# Reading a minibinder's interface with a chemotaxis protein

The target is a chemotaxis signal transduction protein from Pseudomonadota, or possibly one domain of it.

Target sequence: MSGPSLDDILAERHSSLASGASQAGEVVDVDEPVVKLVIFTLADQTFALPGQQIREILAAPWVYKVPGAPAALEGVISVRGEIESVLCLRNLLQLPATNPEKMAVLLTRGARLQTGLRVDEVIDLCDQPESALQPAPDTLPDNLRPYVRHLTRLGERGVSLLDLDSLLAAYSKNVAHKAA

Starting binder, 70 residues: DRMVLIAIAATNVFVRLAKGEDNEAFLPYAEGSLKEVAKKIDTVSERVRRLYRRAKRAYERLKREFERQR

The predicted pose of the binder on its target:
């Protein structure tokens, strides 16, 4: 028996695509534009990133701390021999410290840089219709407003869609400010 | 060797961040990590020494690139 097969991976994709099939008849297949979202928690709040920005999700990896690192840098991890940085997303968003039983790292790819982001818990991987994404209001708290462009819902949960590149740019600027 | 390997990894991460964000403010962190390795380099295997030299060269190359752009 070999490891996970392509058939196993495609079966997951077929299940996702099949859920969009219409009951209108066997020849009618109507697709609505969707965005794939990875939905996760930080403290008592729920956020998302576009799935296309997520390379991999790691459940409770061992993060090696780096003495003297900038505050938001949680540490480093080894993923199949490649070293990835891990930023504490809760810290970047200035959210209250928690003591979560669960932890995950989202390996992300931004426009300029890739990094892991530590989150409390990944709670769903889903498609949302693009029409379900509402512009975020200007009245969001200051710690979130620069980084949340859209809101959506997962059941009764409000979900804030994060702008990954804005987060990473703010982190880089913060490091430059401290060095000055 | 484990602490030294982490410091080498941190050096490479800071160099990658400096280059990717075009932000030389990450270079002092890379330098700090390299200095931590240097304190212990005589106590590690030759494989670890080779990793250190590679990380140091990457740091120095990028540092010269930022200096040339000034």
């Amino acid at each position: 028996m070999s490891g996970p097969s392509l058939d196993d991976i495609l079966a997951e994709r077929h299940s996702s695509l099949a859920s969009g099939a219409s009951q209108a008849g066997e020849v009618v297949d109507v697709d609505e534009p969707v965005v794939k979202l990875v939905i996760f928690t930080l403290a008592d709040q729920t956020f998302a990133l576009p799935g296309q920005q997520i390379r991999e999700i790691l459940a409770a990896p061992w993060v090696y701390k780096v003495p003297g690192a900038p505050a938001a840098l949680e540490g480093v991890i080894s993923v199949r021999g490649e070293i990835e940085s891990v930023l504490c997303l809760r810290n970047l968003l200035q959210l209250p410290a928690t003591n979560p039983e669960k932890m995950a790292v989202l390996l992300t790819r931004g426009a300029r840089l890739q990094t892991g982001l530590r989150v409390d818990e990944v709670i769903d991987l889903c498609d949302q219709p693009e029409s379900a994404l509402q512009p975020a209001p200007d009245t969001l708290p200051d710690n979130l407003r620069p980084y949340v462009r859209h809101l959506t819902r997962l059941g009764e949960r409000g979900v804030s869609l994060l702008d990954l590149d804005s987060l990473l740019a703010a982190y880089s600027k913060n490091v430059a400010h401290k060095a000055a | 060797d484990r602490m030294v390997l982490i410091a080498i990894a941190a050096t490479n991460v800071f160099v990658r961040l400096a280059k990717g964000e075009d932000n030389e403010a990450f270079l002092p962190y890379a330098e700090g990590s390299l200095k931590e390795v240097a304190k212990k380099i005589d106590t590690v295997s030759e494989r670890v020494r080779r990793l250190y030299r590679r990380a140091k060269r990457a740091y120095e190359r990028l540092k010269r690139e930022f200096e040339r752009q000034r």

The site combines a target loop from Y64 to P70, strand residues I83, S85 and L113, and a helix carrying Y171, S172, V175 and A176. The binder meets it with its first two helices and the loop between them.

All structures and effects here are computed, not measured, with each effect resting on how a predicted interface is rated. Each step swaps binder residues in the incumbent, the best design so far, and is compared with it.

## E21Q/N23R

What happens with glutamine at the end of helix 1 and arginine in the following loop?

Result: Predicted affinity is lower, and the binder cannot be placed reliably. E21 originally rests against target L113 and S172, while N23 hydrogen-bonds to S172, including its backbone. A long arginine may fail to reproduce those bonds, but either swap could be responsible.

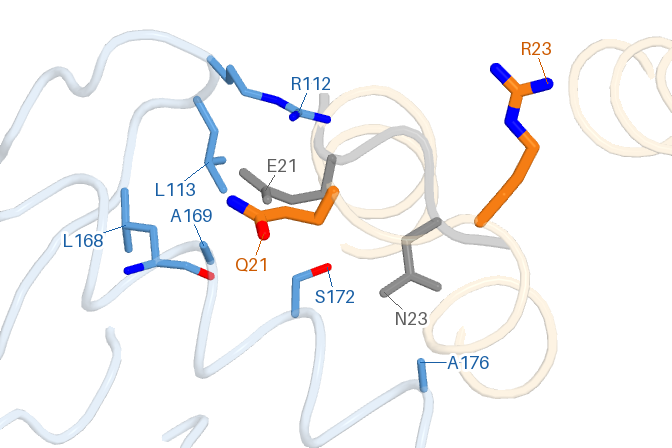
E21Q/N23R overlaid on the earlier pose near target L113 and S172, with old side chains gray, new ones orange and target residues blue. Throughout, dashed lines are the polar contacts of just the one model drawn; some don't hold up in repeat predictions, and the text doesn't count them.

## A10G

What does removing one methyl group from helix 1 do?

Result: Computed binding goes down sharply, leaving the pose uncertain. A10 sits against target V66. Glycine offers no side chain and favors helices less, and both effects may matter.

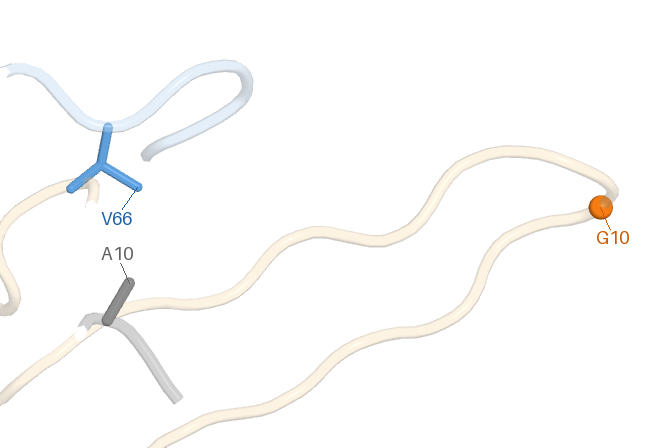
A10G overlaid on the earlier pose beside target V66.

## R16E

How does the design respond to a charge reversal in helix 1?

Result: The swap is predicted to weaken binding, and no dependable pose emerges. R16 donates a hydrogen bond to the backbone of target I83. Glutamate's carboxylate cannot do that, a likely reason for the loss.

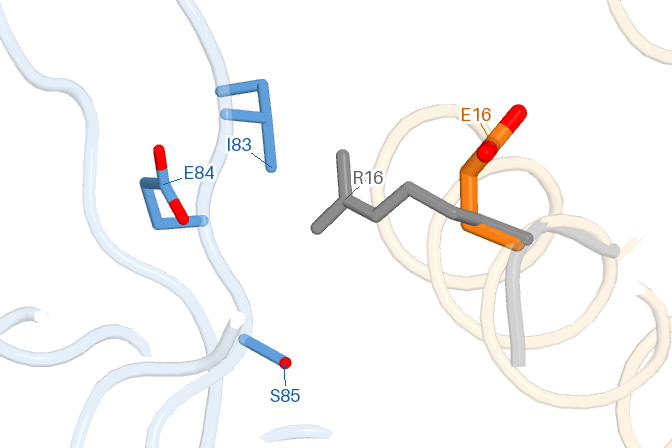
R16E with target I83, E84 and S85.

## I6V/A7L

What if one side chain early in helix 1 shrinks while its neighbor grows?

Result: The modelled interface improves, and this becomes the incumbent. V6 keeps the contact I6 makes with target Y64. A7 has no consistent partner, whereas L7 grazes target P67. So small a change in contacts explains little, and neither swap can take the credit alone.

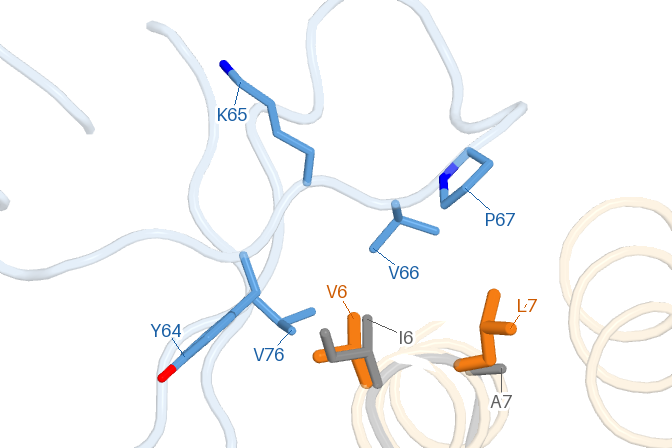
I6V/A7L with target Y64, V66 and P67.

## F26Y

What comes of adding a hydroxyl to a ring in helix 2?

Result: A large predicted loss follows, with no trustworthy placement. F26 nestles against target Y171, S172 and V175. The hydroxyl probably lacks either room or a hydrogen-bond partner there.

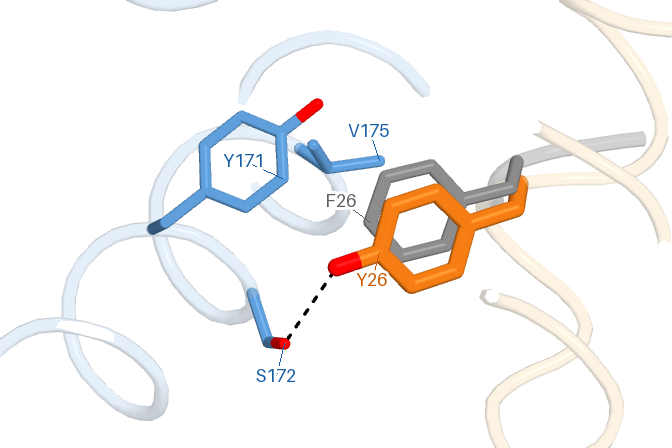
F26Y with target Y171, S172 and V175.

## V6F/F26V

Suppose valine and phenylalanine trade places between the helices?

Result: Predicted affinity is far lower, and the pose is unresolved. A bulky ring replaces the valine beside target Y64, while a short valine replaces the ring against target Y171, S172 and V175. Crowding at the first spot or a gap at the second could account for it.

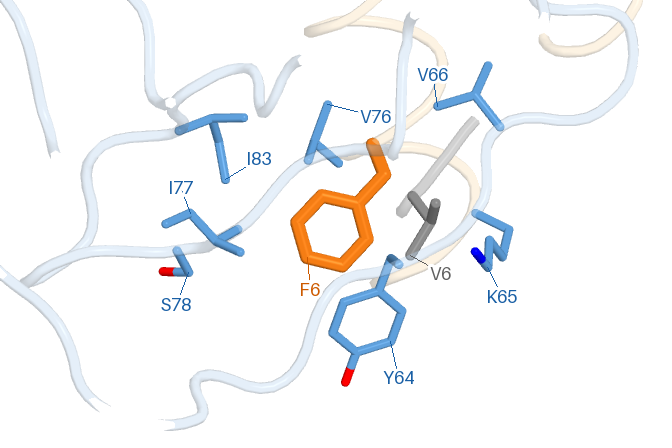
V6F with target Y64, V66 and V76.

## Y29D

How does aspartate fare in place of helix 2's tyrosine?

Result: The modelled interface deteriorates badly, and the binder's position becomes doubtful. In the incumbent, Y29 covers target G68, A69 and P70. A short, charged side chain seems a poor substitute on this largely nonpolar loop.

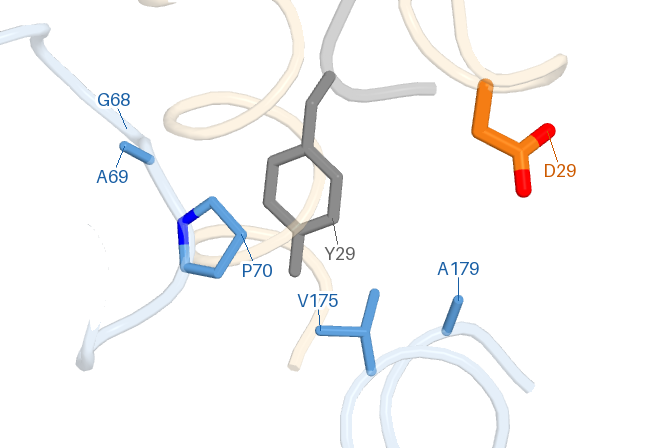
Y29D overlaid on the earlier pose near target G68, A69 and P70.

## A25F

What does a bulky ring do near the start of helix 2?

Result: Computed binding goes down. F25 touches target V175 and A176, just as A25 does. The contacts give no clear reason, though the extra bulk finds no new partner.

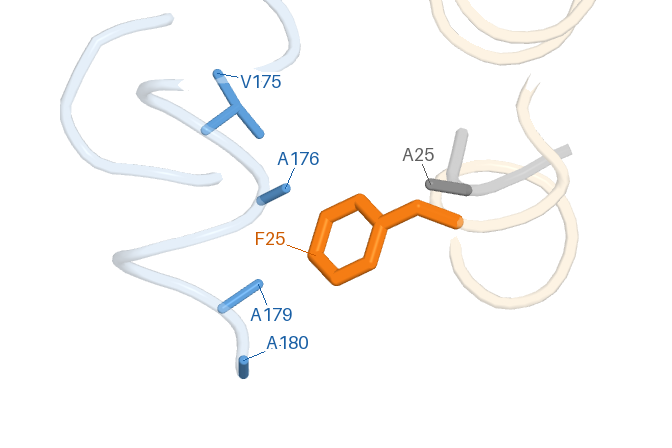
A25F with target V175 and A176.

## E21L

What if the glutamate ending helix 1 becomes leucine?

Result: This is predicted to strengthen binding greatly, and it is carried forward. In the incumbent, E21 touches only target S172. L21 also reaches target L113 and L168, and binder V13 picks up target V76. Replacing a charge with a hydrocarbon that fits between two leucines plausibly drives the gain.

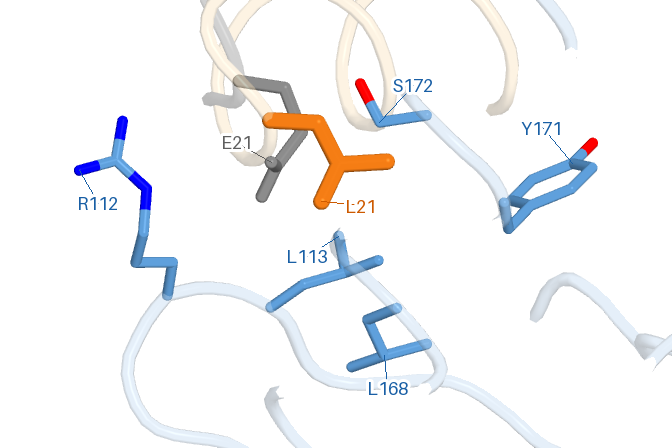
E21L with target L113, L168 and S172.

## L21N

And with asparagine, similar in shape but polar?

Result: Predicted affinity is much lower. N21 loses target L168 and only brushes L113 and S172, while binder F14 loses target V66. An amide appears ill suited to this greasy patch.

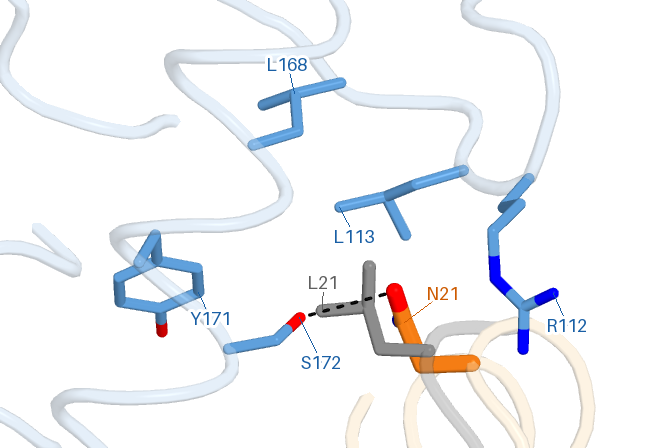
L21N with target L113, L168 and S172.

## L21I

How does leucine's isomer compare?

Result: It brings a large predicted loss. I21 retains target L113 and S172 but misses L168. Isoleucine branches closer to the backbone, suggesting that shape and reach matter as well as hydrophobicity.

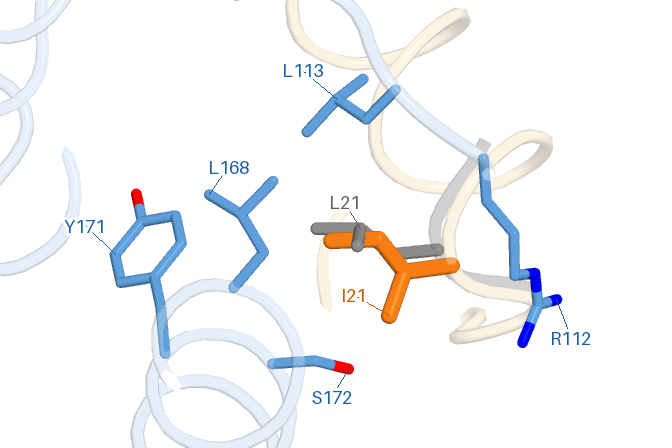
L21I with target L113, L168 and S172.

## Y29S

What about a small, neutral side chain at binder position 29?

Result: Computed binding goes down steeply. Y29 lies over target G68, A69 and P70, but S29 makes no lasting contact, and binder V13 loses target V76. Since both serine and aspartate fare poorly, the missing ring is a likelier explanation than charge alone.

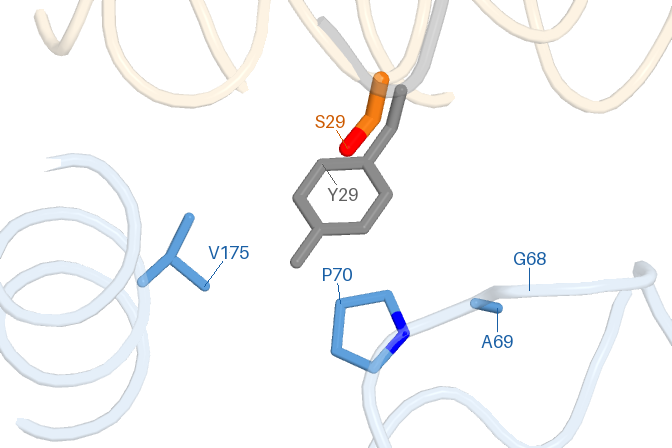
Y29S with target G68, A69 and P70.

## V6I/G20S

What follows from adding a little bulk at both ends of helix 1?

Result: Predicted affinity is about the same, so the incumbent stays. I6 meets target Y64 as V6 does. S20 touches target L113, replacing G20's backbone hydrogen bond to target R112. The swaps may each be neutral, or they may cancel.

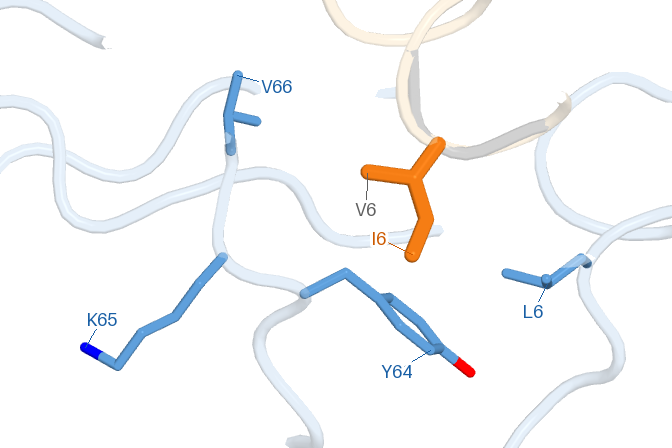
V6I near target Y64 and V66, with the old binder overlaid on the new pose.

## A9I

How does a branched side chain fare at binder position 9, in helix 1?

Result: The modelled interface deteriorates markedly. I9 keeps alanine's contact with target I83 and adds V76, and binder L21 gains target Y171. However, binder V6 loses target Y64 and binder V13 loses target S85. The larger side chain may lever the helix out of position.

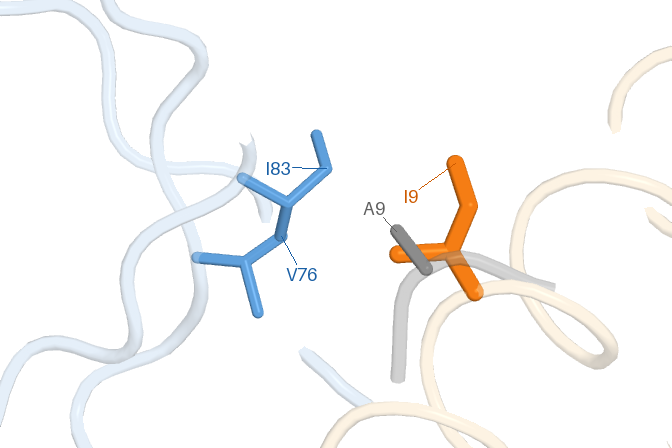
A9I with target V76 and I83.

## L17H/F26G

What happens with histidine in helix 1 and glycine in helix 2?

Result: The pair is predicted to weaken binding severely, with no credible pose. L17's contact with target L113 is left to a polar ring, and the side chain facing target Y171, S172 and V175 disappears. Losing F26 could suffice, so histidine's own effect is unknown.

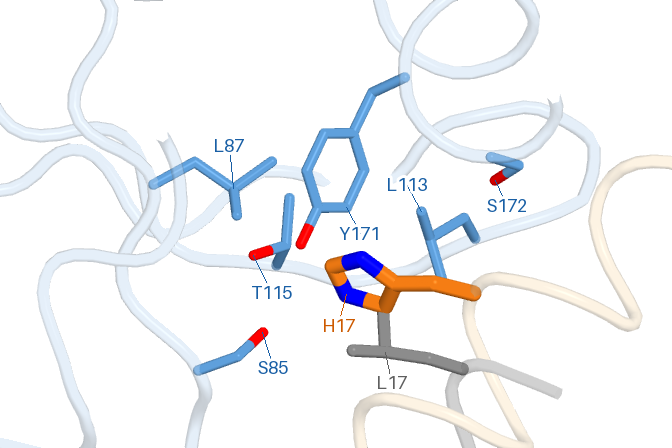
L17H with target S85, L113 and Y171.

## L17Q

What does glutamine do at the same helix 1 position?

Result: There is a predicted gain, making this the incumbent. Q17 preserves leucine's contact with target L113, leans on Y171, and hydrogen-bonds to both S85 and Y171. Binder Y29 gains target V175, while binder V13 loses target V76. The amide probably helps by pairing with two target hydroxyls that leucine cannot satisfy.

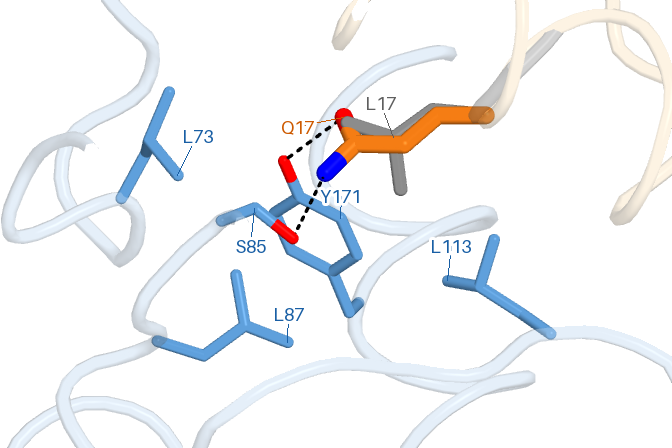
L17Q near target S85, L113 and Y171, with the old binder overlaid on the new pose.

## L7M/L21F

What do methionine and phenylalanine make of two helix 1 leucine positions?

Result: Computed binding is essentially unchanged, and the incumbent stays. M7 rests on target V66 and P67, where L7 only skims P67. L21 now touches target L113, Y171 and S172, and F21 adds R112 and L168. The extra contacts bring no net predicted benefit, though the separate effects are unknown.

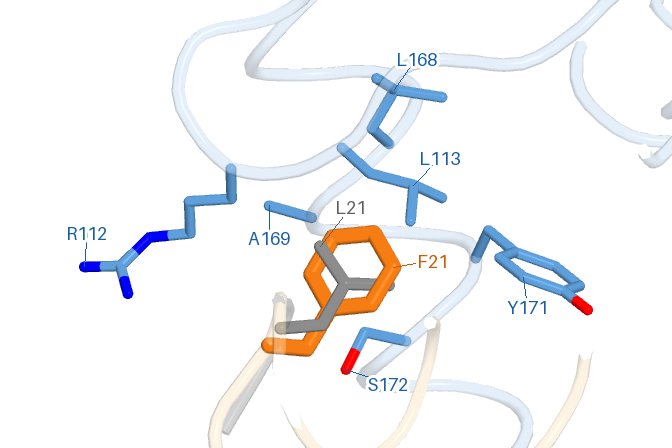
L21F with target R112, L113, L168, Y171 and S172.

## The resulting design

The best design carries I6V/A7L/L17Q/E21L. Its predicted affinity is far higher than the starting binder's, and its interface is modelled with confidence.

Final sequence: DRMVLVLIAATNVFVRQAKGLDNEAFLPYAEGSLKEVAKKIDTVSERVRRLYRRAKRAYERLKREFERQR

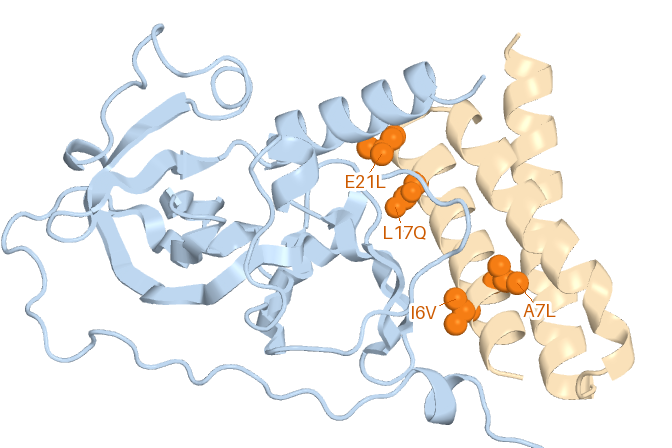
The final complex, with the target pale blue, the binder pale orange and side chains that differ from the start shown as orange spheres.

## What this target wants

The predictions favor a fitted, mostly nonpolar surface with a few well-placed polar groups. On the binder, that means leucine at 21 beside target L113, phenylalanine at 26 against the target helix, and tyrosine at 29 over target G68 to P70. Binder F14, never varied, also contacts target V66, A69, P70 and L73. Valine or isoleucine at 6 can meet target Y64.

For hydrogen bonds, they favor glutamine at 17, bridging target S85 and Y171, and arginine at 16, reaching the backbone of target I83. Binder N23 bonds to target S172, though it is never tested alone.

Alanine is preferred at binder positions 9, 10 and 25. The predictions argue against bulk at 9 or 25, glycine at 10, glutamate at 16, tyrosine at 26 and short polar side chains at 29. At 21, glutamate, asparagine and even isoleucine fall well short of leucine, while phenylalanine may be tolerated.